User: A phenylalanine sits in a strand at the centre of this site, close to a histidine-bearing loop. The target is a DUF3221 domain-containing protein from Bacillaceae, and the binder is a nanobody.

Target: MIRMAAVILLFNSLLLPGCMQTSVPDDHPHLFGTVVDHQHSHGRIQIRTDRDESEQQLIWLIEHLDSVIVASDEQPVTVSSVRRGMEVEVWVMDPESMEEQRRAVIDTMVVYETN

Starting nanobody: EVQLVESGGGLVQPGGSLRLSCTASGMFGRGYEIGWYRQAPGNQRELAATIRSTGRTKYADSVKGRFTISRDKNTVYLQMNSLKPEDTAVYYCHLLRLGFLKPNRDYWGQGTQVTVSS

How should I read the variants?

Model: All structures and changes in binding are computed, with nothing measured. Mutations are in the binder, and each variant is compared with the parent sequence, the best design so far. Numbering is sequential along each chain, not an antibody scheme.

User: In CDR1, binder R30 forms a salt bridge with target E87, and binder E33 hydrogen-bonds to target H28. Is my colleague right that R30A+E33N binds more poorly than the parent sequence?

Model: Yes, it is predicted to bind far more poorly. No reliable pose emerges. Two polar links are altered together, so neither mutation can be blamed alone.

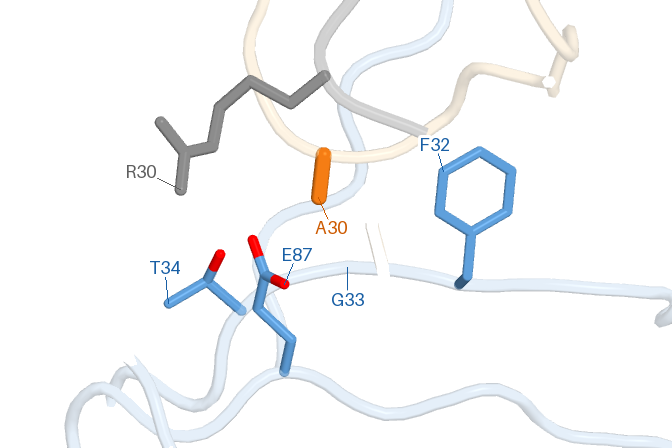
R30A near target F32 and E87, with the old side chain gray, the new one orange and target residues blue. Only one of the repeated predictions is pictured each time, with dashes for its possible hydrogen bonds; some don't hold up in repeat predictions, and the text doesn't count them.

User: Binder R52 in CDR2 lies against target E89 and pairs with its charge. Does R52G weaken binding?

Model: Yes, the model says it does. The pose becomes uncertain, probably because glycine supplies neither the positive charge nor the packing surface.

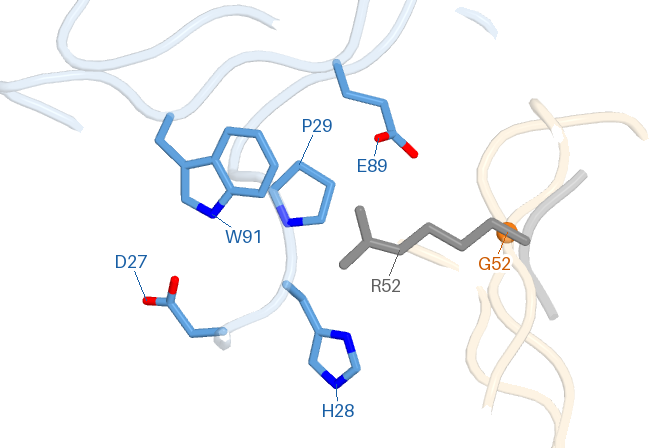
R52G with target H28, E89 and W91.

User: Binder F100 in CDR3 nestles among target L31, T49, R51, Q57, I59, M98 and E99, its backbone bonded to target D50. Binder R105 has no lasting contact. Gain, loss or no change from F100D+R105N?

Model: Essentially no predicted change. The aspartate keeps only target R51, N105 stays free, and binder T54 gains a hydrogen bond to target Y112. The contacts don't explain why losing so much packing is tolerated. The parent sequence stays.

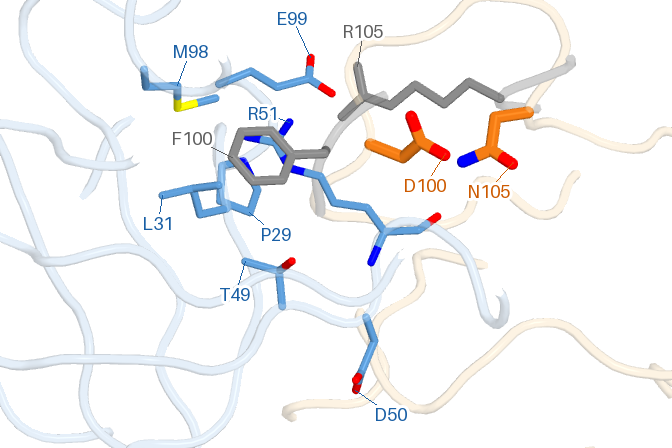
F100D+R105N with target L31, R51 and M98.

User: Binder T54 in CDR2 rests on target F32 and Y112. Evaluate the effect of T54Y on affinity.

Model: Predicted affinity decreases. The model finds no convincing placement, which suggests too little room for a ring between those aromatics.

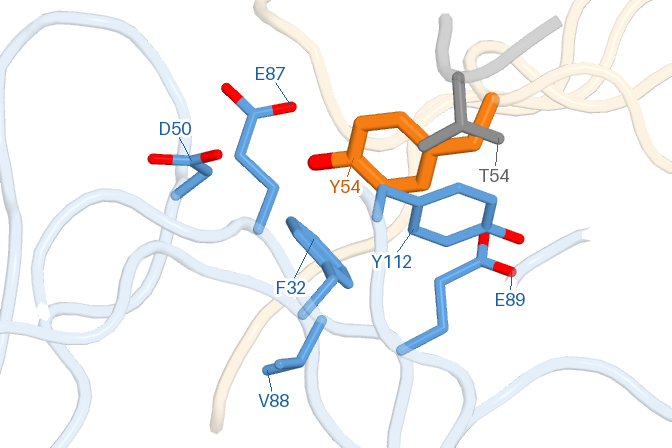
T54Y with target F32, E89 and Y112.

User: Binder N104 in CDR3 has no regular partner. How's binding affected by N104F?

Model: Positively, in the prediction. The ring lies on target R51 and D52. Binder G99 gains backbone hydrogen bonds to target F32 and T49, and binder F100 gains one to T49, though binder L98 leaves target P29. The added packing may help seat CDR3 along the strands. This becomes the parent sequence.

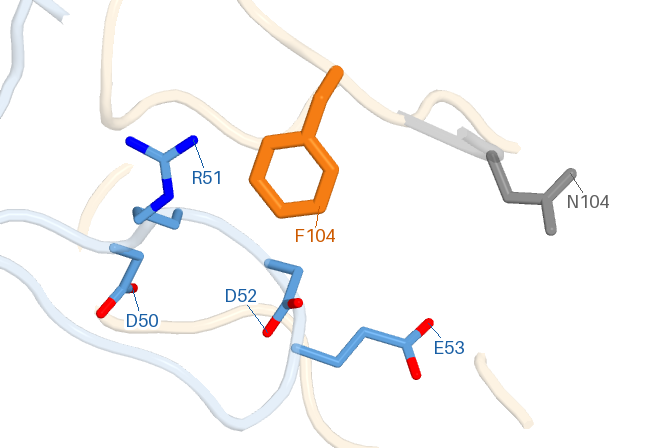
N104F near target R51 and D52, with the old binder laid onto the new pose.

User: Binder S53 in CDR2 grazes target F32, and binder G99 makes those new backbone bonds. Tell me what S53N+G99R does to affinity.

Model: It lowers predicted affinity sharply. There is no dependable pose. Arginine may not fit where the backbone approaches so closely, but S53N could also contribute.

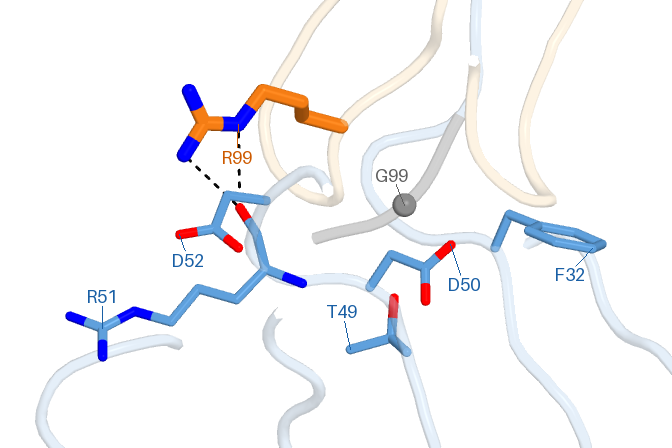
G99R with target F32, T49 and D50.

User: Binder F28 in CDR1 makes no sustained contact. Does F28Y bind more poorly than the parent sequence, as my colleague thinks?

Model: Yes, the prediction agrees. The tyrosine reaches target D52 and E53, but binder F104 loses D52, and binder F100 and L101 lose backbone bonds to target T49 and H30, respectively. In this sequence, the new contact seems to come at CDR3's expense.

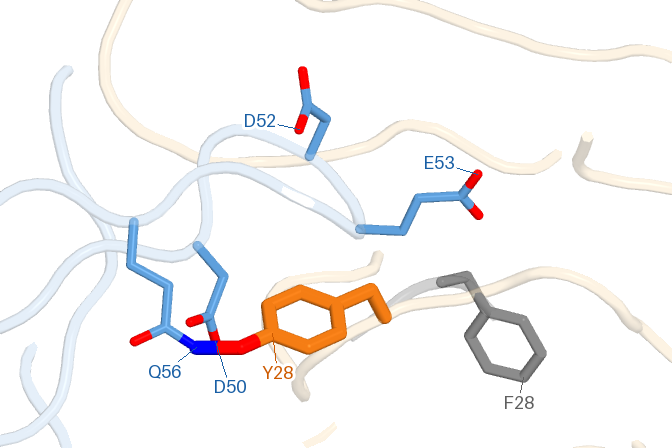
F28Y with target D52 and E53.

User: Binder G29 in CDR1 just brushes target D50. Does G29L weaken binding?

Model: Yes, greatly, as modelled. The leucine finds no partner. Binder R52 loses target E89 and binder T54 loses target F32, while binder arginines bond to the target backbone at V24, D27 and E113. Glycine may permit a loop shape that leucine cannot adopt.

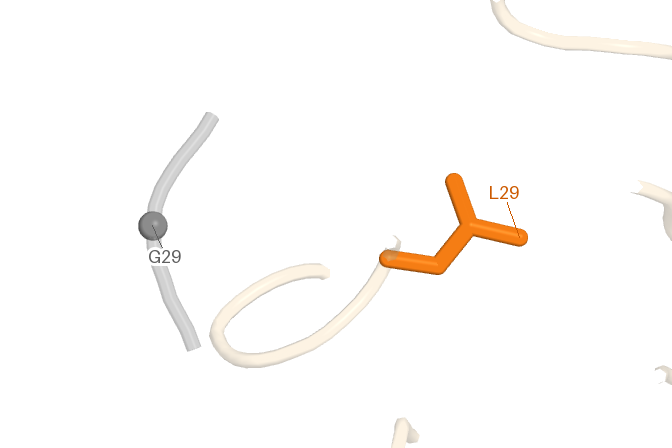
G29L with the old binder laid onto the new pose and no target residue close enough to draw.

User: Binder R30 still has its salt bridge to target E87. Gain, loss or no change from R30S?

Model: A predicted gain. Serine hydrogen-bonds to E87 and settles against target F32, while binder R97 comes off target E53. A short polar group apparently serves E87 without needing a charge. R30S joins N104F in the parent sequence.

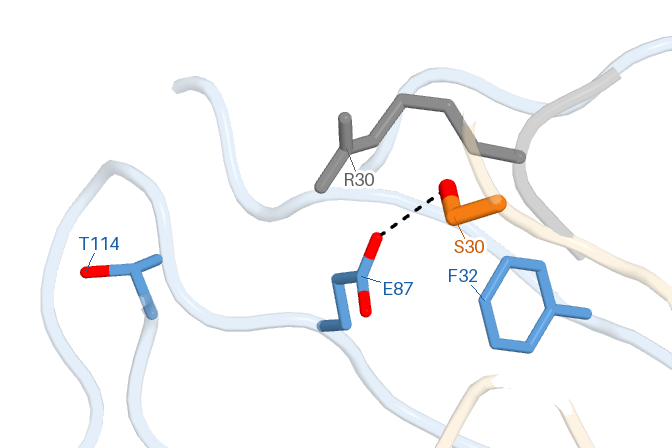
R30S with target F32 and E87.

User: In this new parent sequence, binder F28 still has no stable contact. Evaluate F28Y here.

Model: There is no discernible effect on computed affinity. This time the tyrosine stays clear of the target, so its earlier cost seems to depend on context. F28 is kept.

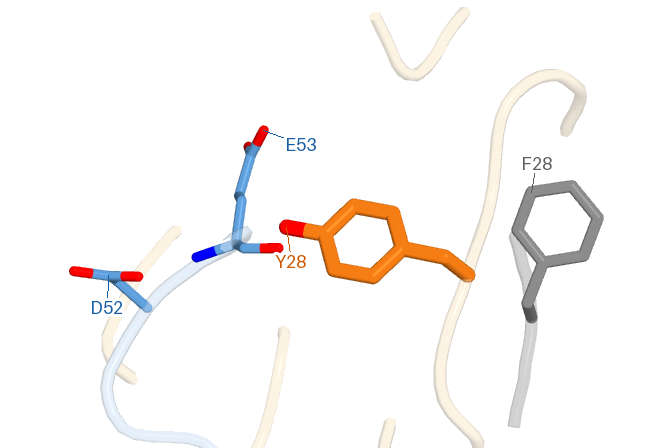
F28Y near target D52 and E53, with the old binder laid onto the new pose.

User: Binder T54 still sits against target F32 and Y112. How's binding affected by T54F?

Model: Very negatively, according to the model. The ring trades F32 for target E87, V88 and E89, keeping Y112. Binder L98 gains target H28, but binder G99 and F100 lose backbone bonds to target F32 and T49. As with tyrosine, bulk is the likely problem.

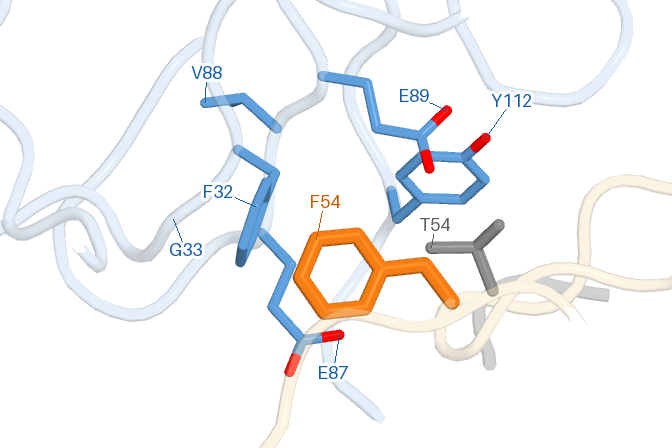
T54F with target E87, V88, E89 and Y112.

User: In CDR3, binder L96 leans on target H28, and binder K102 only skims target H30. Tell me what L96T+K102P does to affinity.

Model: It is expected to raise it. Threonine keeps H28 and proline presses against H30. Binder L98 and F104 also gather on H28, with F104 leaving target D50 and D52. A smaller residue may make room while proline stiffens the loop, but their contributions can't be separated. Both enter the parent sequence.

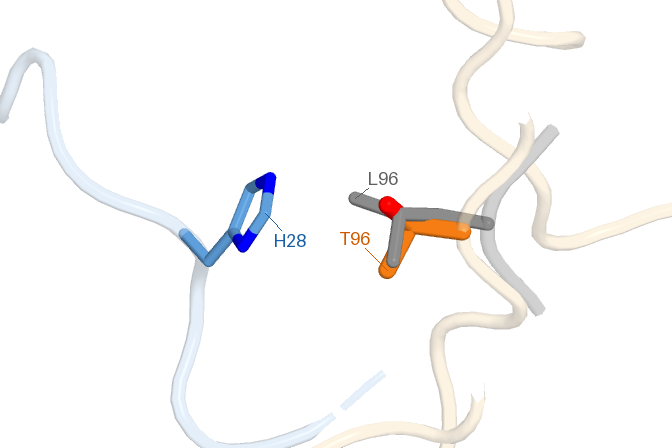
L96T with target H28.

User: Binder G31 in CDR1 makes glancing contact with target F32. My colleague thinks G31N binds more poorly. Is that true?

Model: Yes, by a wide margin in the prediction. The model cannot settle on a pose. A side chain here may crowd F32 or strain the loop.

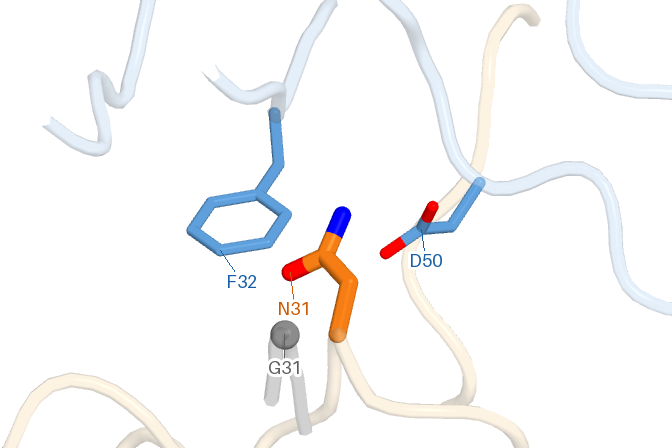
G31N with target F32 and D50.

User: Binder L98 in CDR3 fits against target H28, P29 and F32. Does L98F weaken binding?

Model: Yes, predicted binding falls steeply. The ring keeps those partners, but binder F100 loses target I59 and M98. Binder L101 gains target E99 while losing its backbone bond to target H30. The larger residue probably pushes its neighbours out of place.

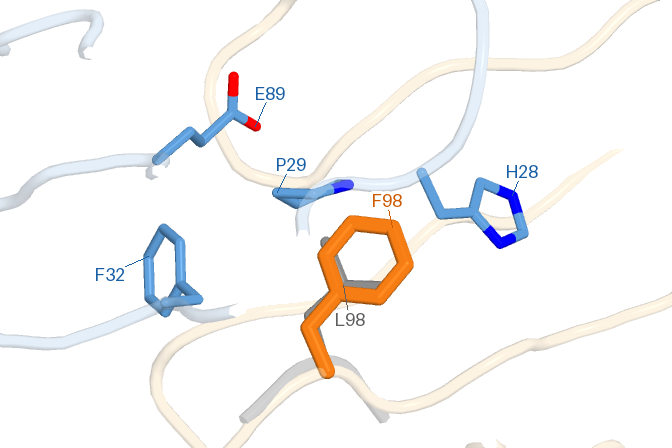
L98F with target H28, P29 and F32.

User: Binder R56 in CDR2 touches target V24 and forms a salt bridge with target E74. Binder F100 occupies its pocket by target L31, I59 and M98. Gain, loss or no change from R56Y+F100V?

Model: A large predicted loss. No trustworthy pose remains. Since F100D was tolerated in an earlier pairing, the missing charge at position 56 is a plausible cause, but neither mutation is isolated.

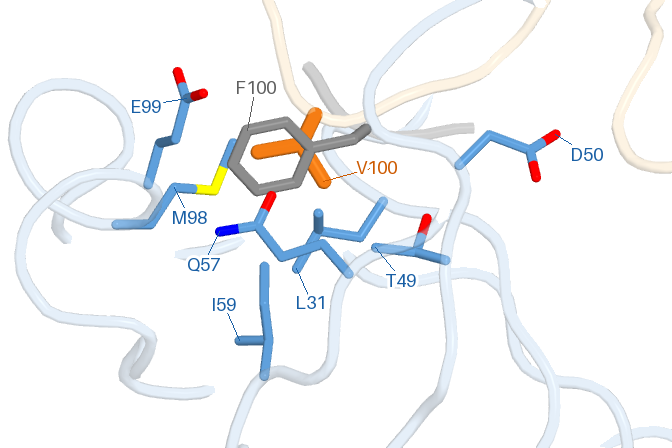
F100V with target L31, I59 and M98.

User: Binder T96 contacts target H28, and binder P102 contacts target H30. Evaluate T96S+P102V.

Model: Computed affinity decreases heavily. Serine scarcely reaches H28, and binder L98 and F104 lose it too. Valine touches target P29 and H30, bonding to the H30 backbone. Binder K58, P103 and F104 gain target D26, H28 and D50, respectively. Disrupted packing around H28 may outweigh these additions, though either mutation could be responsible.

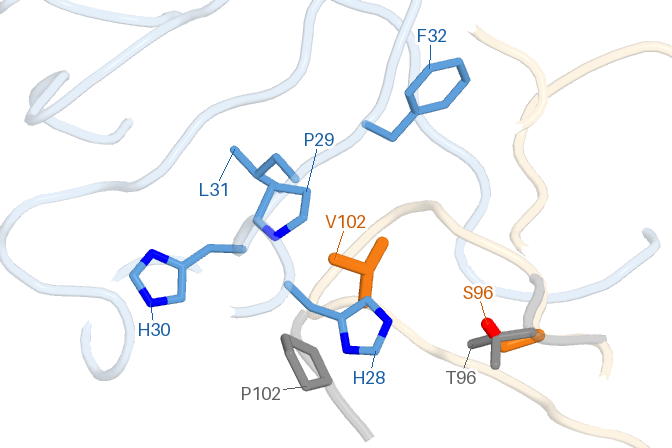
T96S+P102V with target H28, P29 and H30.

User: Which design comes out best?

Model: The one carrying R30S+L96T+K102P+N104F. It is predicted to bind far better than the start, with moderate confidence in the interface.

Final nanobody: EVQLVESGGGLVQPGGSLRLSCTASGMFGSGYEIGWYRQAPGNQRELAATIRSTGRTKYADSVKGRFTISRDKNTVYLQMNSLKPEDTAVYYCHLTRLGFLPPFRDYWGQGTQVTVSS

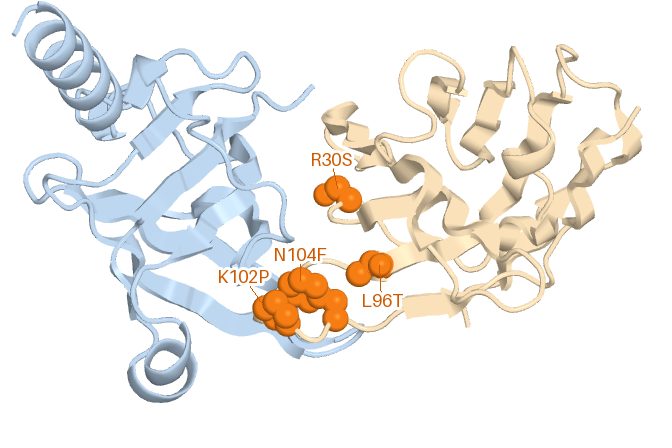
The final complex, with the target pale blue, the binder pale orange and side chains that differ from the start as orange spheres.

User: What does this target want from a binder?

Model: The predictions favor a CDR3 whose backbone at positions 99 to 101 hydrogen-bonds to target H30, F32, T49 and D50. Binder T96, L98 and F104 cluster on target H28, and binder P102 covers target H30. Binder F100 fills the pocket by target L31, I59 and M98, although the need for its ring is unproven.

They also favor polar partners around that core: binder S30 for target E87, binder E33 for target H28, and binder R52 and R56 for target E89 and E74. The evidence is most direct for S30 and R52.

Close-fitting binder positions do best staying compact, with glycine at 29, 31 and probably 99, and threonine at 54. Avoid aromatic rings at 54 and 98, and be wary of new contacts that cost CDR3 its backbone bonds.